Design review of a minibinder against a DUF4442 domain-containing protein

Target sequence: MSTPLLSLYHRLQRWPAGTWLFSRAVCFKAPYFASIAPRITRLEHGRCEGTLADRRRVRNHIGTVHAIAMCNLAELTAGLMVDASLPKGMRWIPKGMQVQYLAKARGTLQAVALPAQPIVAAAEGYALPVTVSVRDRAGTEVFSAVIDMWMSPAK

Starting binder sequence: PTEEEKRAFIRSLQRGALEMLRLLARIRRELADAVRRAGGEDEDDQLDAVDDAVDRAEIYVAAFFVYLYLKAEQ

A model of the two together, with the target as the first chain:
């Protein structure tokens, strides 16, 4: 069964700019993420792809995309991926994030968030690492993260 | 109002919201163009202000559109 979030994403695709509409609505519910003007270009069970536009407000003073803007994108795409994949009766919280800054980041960036292991329903809590890779238009990985999610039964 | 009349009204609001988003995109372009033509020393700050204002409006209208869509599903 599709989660409510994933179902909403797919239903919005019937409208012009449905991907954009979804992404703006996410920023309404989670305003902190709005600063990077994210576009959620793919959302499915076990995968989220999103973009970050390289505009002045996300740049550091040397003209590359700020490291924290990439962390913002990583957390957003990882959280949406888990929400889209969440088994009935489960919940999640992030417990930590480890990042590597791999190259100077310019231009539109694309993040891909994937689970490092299957997302399953369980009677007890378990750790779920989520990997996020961020690449520029040339395909160069500029940033990587592992976000430690804690999956547990919902009350 | 009948259920058909309620649905028609909701759909008209949805289309109005989409038209507003199109207007906001036009406003962003026109204001940015005006700022660039003026060429003042604070041009970058003014362009950021235009983007911030329009982003806020777009977020609100998009959320309203999604709300109407979910309401229509009931």
């Amino acid at each position: 069964m599709s989660t409510p979030l994933l179902s909403l994403y797919h239903r919005l695709q019937r409208w012009p700019a449905g991907t954009w509409l979804f992404s703006r609505a996410v920023c309404f519910k989670a305003p902190y993420f709005a600063s990077i003007a994210p576009r959620i270009t793919r959302l499915e069970h076990g995968r989220c792809e999103g973009t970050l536009a390289d505009r002045r407000r996300v740049r550091n003073h040397i003209g590359t995309v700020h490291a924290i803007a990439m962390c913002n994108l990583a957390e957003l795409t990882a959280g949406l991926m888990v929400d889209a994949s969440l088994p009935k009766g489960m919940r999640w919280i992030p417990k930590g994030m480890q990042v590597q800054y791999l190259a100077k980041a310019r231009g539109t960036l694309q993040a891909v968030a994937l689970p490092a292991q299957p997302i399953v329903a369980a009677a007890e809590g378990y750790a779920l690492p989520v990997t996020v890779s961020v690449r520029d238009r040339a395909g160069t990985e500029v940033f990587s993260a592992v976000i430690d999610m804690w999956m547990s039964p919902a009350k | 109002p009948t259920e058909e009349e309620k649905r028609a009204f909701i759909r008209s609001l949805q289309r109005g919201a989409l038209e507003m988003l199109r207007l906001l995109a036009r406003i962003r372009r026109e204001l940015a163009d005006a700022v660039r033509r003026a060429g003042g020393e604070d041009e970058d700050d003014q362009l950021d202000a235009v983007d911030d204002a329009v982003d806020r409006a777009e977020i609100y209208v998009a959320a309203f559109f999604v709300y109407l869509y979910l309401k229509a599903e009931q």

All structures here were computed, and every effect comes from comparing predicted interfaces rather than from measurement.

The first step was Leu18Phe/Ala63Leu. Leu18, on the binder's first helix, lay against target Trp15 and Leu21, and Ala63, on its second, against target Phe28. The result was a large predicted loss. The complex could not be modelled reliably, perhaps because one or both larger side chains crowded a close fit.

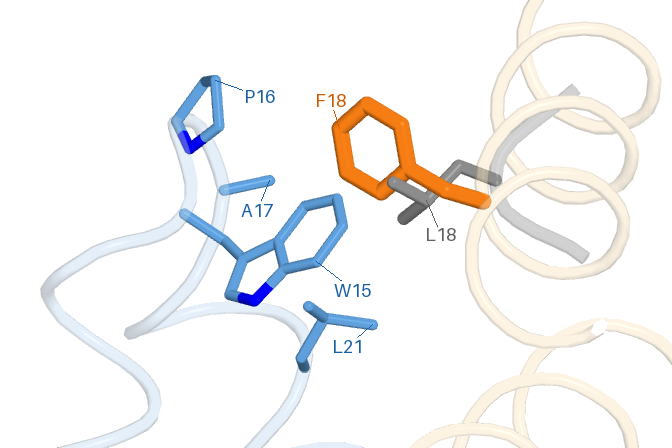
Leu18Phe near target Trp15, Pro16, Ala17 and Leu21, with the old side chain gray, the new one orange and target residues blue. Each close-up shows one of several predicted models, with close polar atoms joined by dashes; the description keeps to bonds found in a majority of the models.

Asp44Ser/Asp51Glu changed two second-helix acids. Asp44 formed a salt bridge with target Arg56, while Asp51 only grazed target Arg55 and Arg57. The modelled interface held level, and the starting design remained the baseline. Ser44 gave up the bridge and Glu51 hardly reached Arg55. Binder Asp45 and Asp48 also paired with Arg56, which may have made one bridge dispensable.

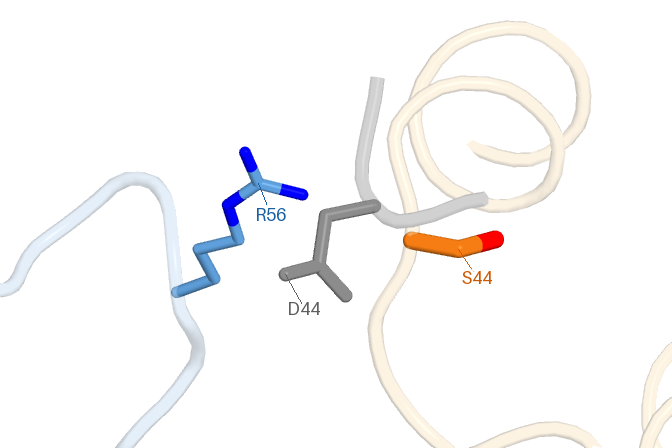
Asp44Ser beside target Arg56.

Asp51Lys/Asp52Pro replaced that peripheral Asp51 and its neighbour, which bridged to target Arg57. The modelled interface deteriorated, and the binder's placement became uncertain. Lysine brings positive charge toward arginines, and proline both removes an acid and disrupts helices, so either could have been responsible.

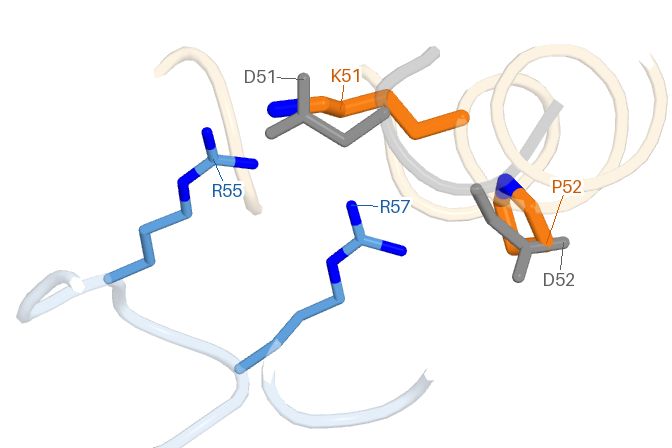
Asp51Lys/Asp52Pro near target Arg55 and Arg57.

Next came Asp51Gln/Phe65Trp. Phe65, on the second helix, sat against target Leu12, Trp15 and Leu21. The prediction was essentially unchanged, and the baseline stayed. Trp65 kept those partners and Gln51 remained marginal. New salt bridges from binder Asp44 and Asp48 may have offset the packing lost by binder Gln14 and Leu18.

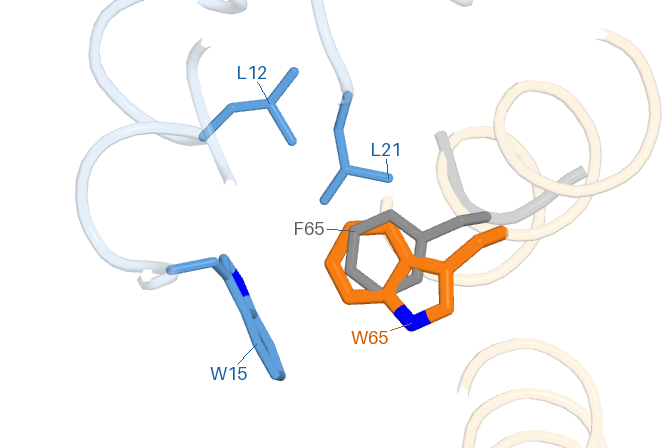
Phe65Trp among target Leu12, Trp15 and Leu21.

Asp45Thr/Leu70Phe altered a salt-bridge partner of target Arg56 and a second-helix leucine that just brushed target Leu8. There was no appreciable predicted change, and neither mutation was kept. Thr45 lost steady contact and Phe70 gained no further packing. Again, Arg56 seemed able to spare one acid.

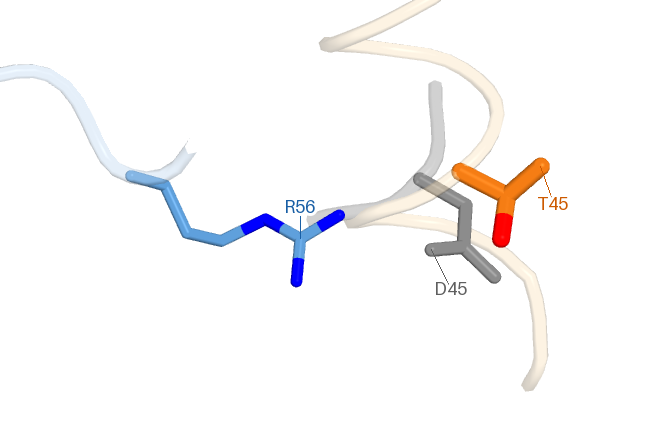
Asp45Thr near target Arg56.

In Asp48Glu/Ala62Tyr, both on the second helix, the original aspartate bridged to target Arg56 and the alanine rested on target Arg24. A large predicted loss followed, with no dependable placement of the binder. Glutamate preserves the charge, so the likelier cause was tyrosine's bulk where only a methyl group had faced the target helix.

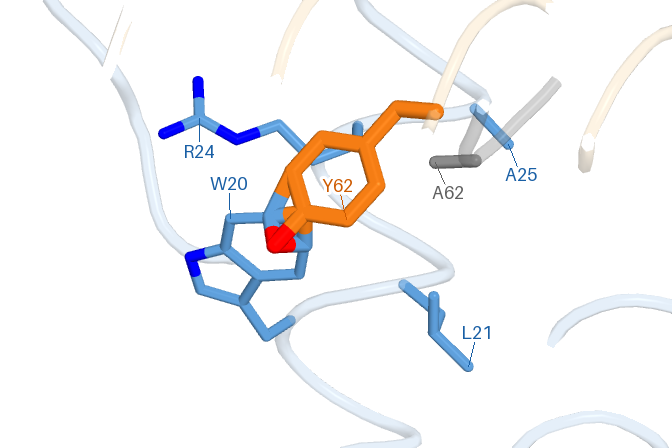
Ala62Tyr near target Trp20, Leu21, Arg24 and Ala25.

Leu18Tyr/Phe65Trp changed two residues that both touched target Trp15 and Leu21. The modelled interface improved, and this became the baseline. Trp65 retained the phenylalanine's partners, Tyr18 made no steady contact, and binder Tyr69 now reached target Leu12. These contacts do not clearly explain the gain. Since Trp65 had appeared in a neutral pair, Tyr18 or the combination may have mattered. The tolerance of a ring at 18 also cast suspicion on Leu63 in the first step.

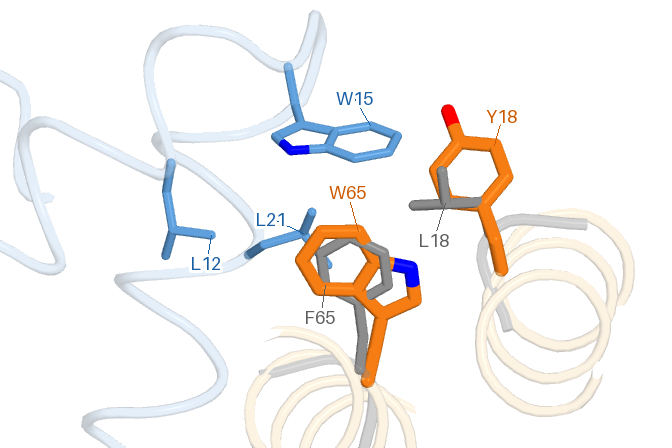
Leu18Tyr/Phe65Trp with target Leu12, Trp15 and Leu21.

Leu21Gln/Glu73Asp followed. The binder's first-helix Leu21 packed against target Trp20, and Glu73, near the binder's end, now scarcely met target Arg11. The pair gave a predicted loss and was dropped. Gln21 still touched Trp20 and Asp73 bridged to Arg11, but target Arg24 lost its contacts with binder Asp55, Glu58 and Ile59. A polar amide may have suited the tryptophan less well and shifted the helices.

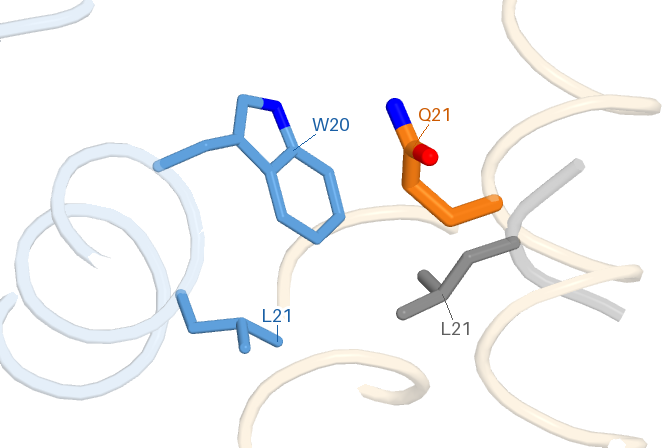
Leu21Gln beside target Trp20 and Leu21.

Gln14Glu/Leu24Phe changed two first-helix residues. Gln14 only skimmed target Trp15, and Leu24 had no steady partner. This step brought a large predicted gain and set a new baseline. Glu14 packed against Trp15 and hydrogen-bonded to it, while Phe24 reached target Trp20. Binder Ile10, Ala17 and Tyr18 also picked up target Trp15, Leu21 and Pro16, respectively. Fuller engagement of the first helix around both tryptophans probably outweighed a few lost second-helix contacts.

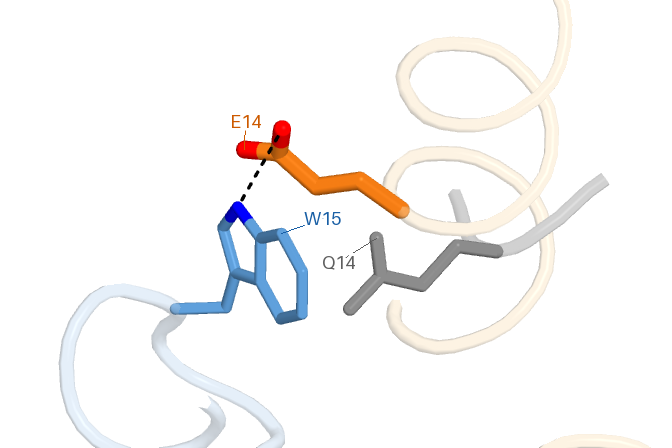
Gln14Glu beside target Trp15, with the old binder laid onto the new pose.

By the time of Asp51Phe/Tyr69Leu, Asp51 bridged to target Arg55, and Tyr69, late in the second helix, covered target Leu8, Leu12 and Trp15. The modelled interface deteriorated sharply. Leu69 kept only Trp15, Phe51 merely grazed target Arg57, and binder Asp44 lost target Arg56. Weaker contacts at both ends of the helix probably contributed, and the baseline stood.

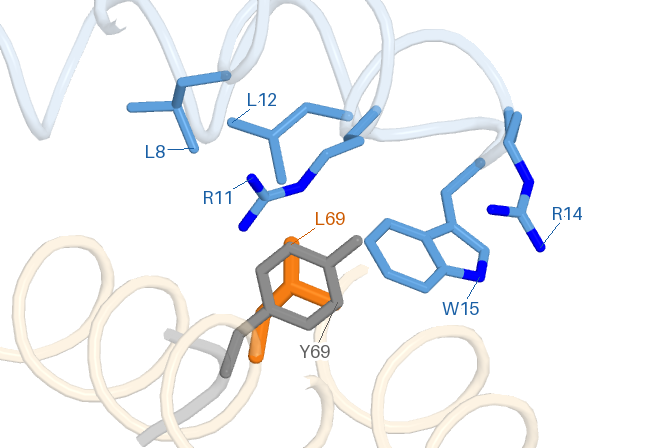
Tyr69Leu near target Leu8, Arg11, Leu12, Arg14 and Trp15.

Asp44Glu/Ala49Pro altered a partner of target Arg56 and a second-helix alanine with no steady target contact. The outcome was a predicted loss. Glu44 switched to target Arg59, Pro49 stayed off the interface, and binder Asp48 lost its Arg56 bridge. As serine had been tolerated at 44, proline distorting the acidic stretch was the more plausible cause.

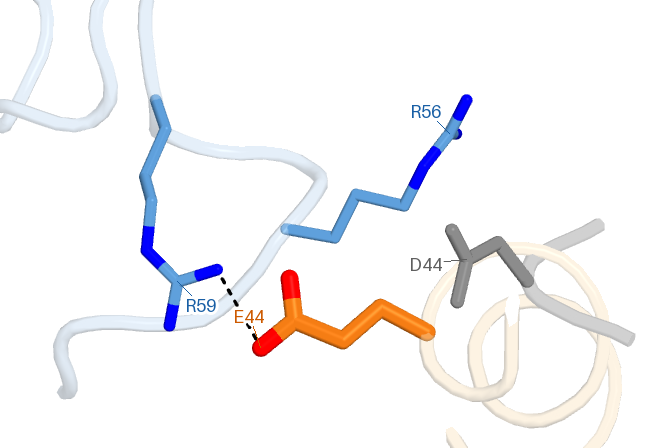
Asp44Glu with target Arg56 and Arg59.

Ile59Asn/Trp65Gln replaced second-helix residues that packed on target Cys27 and Phe28, and on target Leu12, Trp15 and Leu21, respectively. The predicted loss was large, and no credible arrangement of the complex emerged. Both mutations put amides against nonpolar surfaces, probably sacrificing hydrophobic burial, though their shares could not be separated.

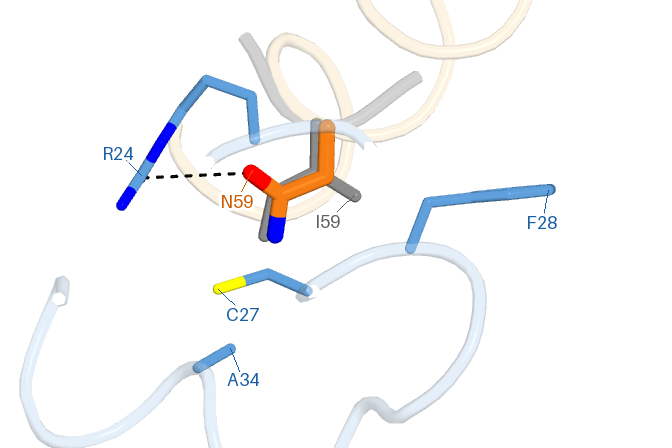
Ile59Asn near target Arg24, Cys27, Phe28 and Ala34.

Asp48Ala/Glu58Gln neutralised two second-helix acids. Asp48 bridged to target Arg56 and touched Arg57; Glu58 bridged to target Arg24 and hydrogen-bonded to Trp20. The modelled interface deteriorated markedly. Ala48 lost steady contact, while Gln58 kept the hydrogen bond and packing but not the salt bridge. At least one of these charges therefore seemed important against so arginine-rich a surface.

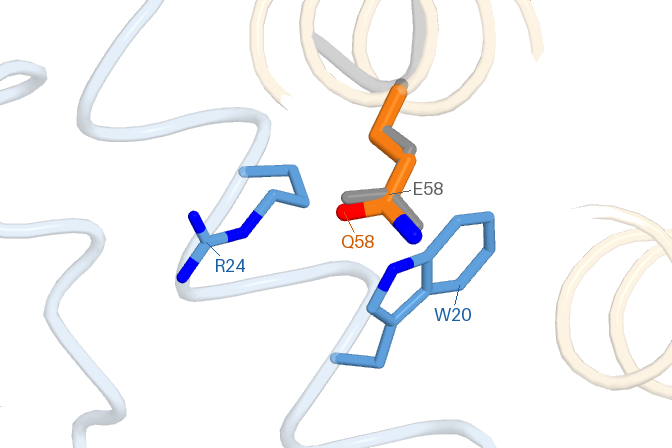
Glu58Gln with target Trp20 and Arg24.

Arg22Gln/Trp65Phe changed a first-helix arginine without steady target contact and restored the original ring at 65, where tryptophan touched target Leu12, Trp15 and Leu21. A predicted gain made this the baseline. Gln22 stayed clear of the target and Phe65 kept only Leu21. Elsewhere, Glu14 lost its hydrogen bond but reached target Pro16, binder Leu13 met Trp15, and Asp55 regained target Arg24. The smaller ring may have let the helices resettle, or removing a positive charge may have reduced repulsion.

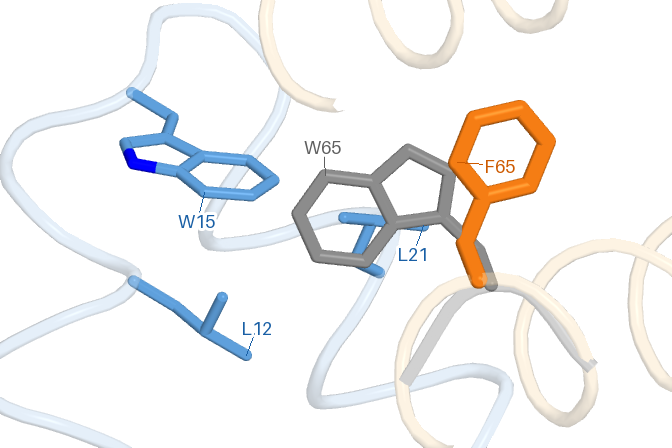
Trp65Phe among target Leu12, Trp15 and Leu21.

Glu14Gln/Asp45Glu altered residues that lay against target Trp15 and Pro16 and bridged to target Arg56, respectively. The modelled interface neither improved nor deteriorated noticeably, so the baseline was retained. Gln14 kept Trp15 alone, and Glu45 was barely in reach of Arg56. Charge at 14 thus appeared optional, hinting that Phe24 mattered in the earlier large gain.

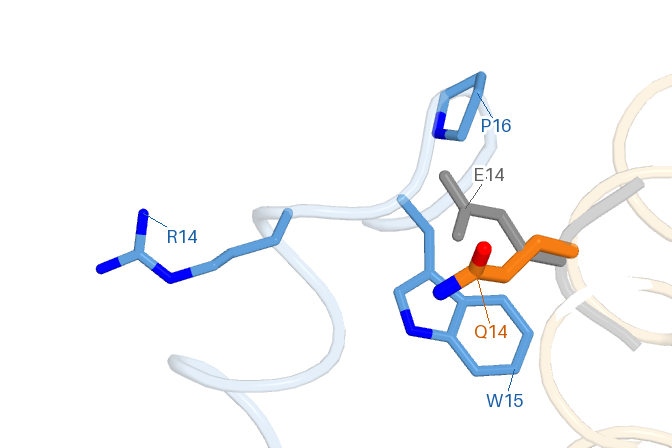
Glu14Gln near target Arg14, Trp15 and Pro16.

Glu14Arg/Ala62Leu changed the same glutamate and the alanine now tucked against target Leu21 and Arg24. It produced a large predicted loss and left the binding arrangement unresolved. Arginine could have been repelled by the positively charged target, and leucine could have crowded position 62, as tyrosine may have done before.

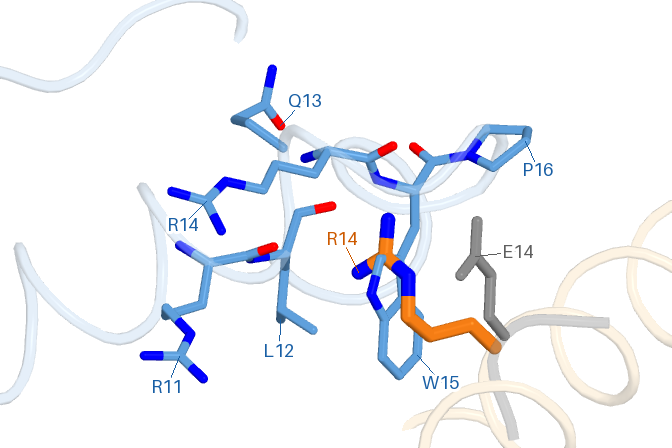
Glu14Arg near target Arg11, Leu12, Gln13, Arg14, Trp15 and Pro16, with the variant laid onto the earlier design's pose.

The best design was the baseline set by Arg22Gln/Trp65Phe. It differed from the start by Gln14Glu/Leu18Tyr/Arg22Gln/Leu24Phe, a large predicted gain overall, and its interface was modelled with confidence.

Final binder sequence: PTEEEKRAFIRSLERGAYEMLQLFARIRRELADAVRRAGGEDEDDQLDAVDDAVDRAEIYVAAFFVYLYLKAEQ

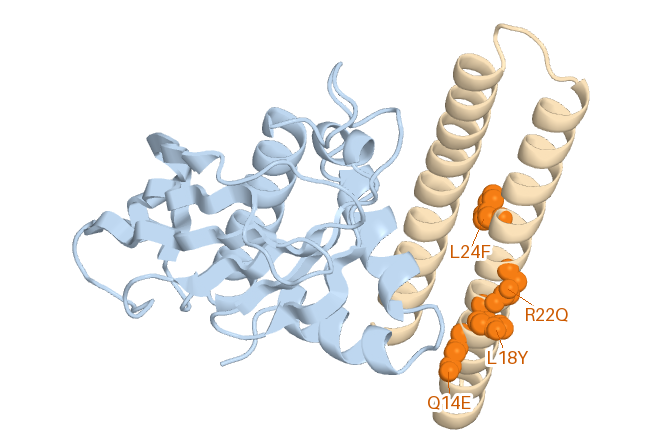
The final complex, with the target pale blue, the binder pale orange and side chains that differ from the start as orange spheres.

The predictions favored a binder that covered the target's nonpolar patches and met its arginines with acids, although paired mutations leave each position's role an inference. On the first helix, that meant Glu or Gln at 14 against target Trp15, Tyr18 by target Pro16, and Leu21 and Phe24 against target Trp20. On the second, it meant hydrophobic Ile59 against target Cys27 and Phe28, an aromatic at 65 against target Leu21, Tyr69 over target Leu8, Arg11 and Trp15, and small alanines at 62 and 63. Acids at 48, 51, 52, 55 and 58 served target Arg24 and Arg55 to Arg57, while either Asp44 or Asp45 seemed expendable. The predictions disfavored bulk at 62 or 63, polar replacements for the hydrophobic contacts, prolines within the second helix, added positive charge, and neutralising 48 and 58 together.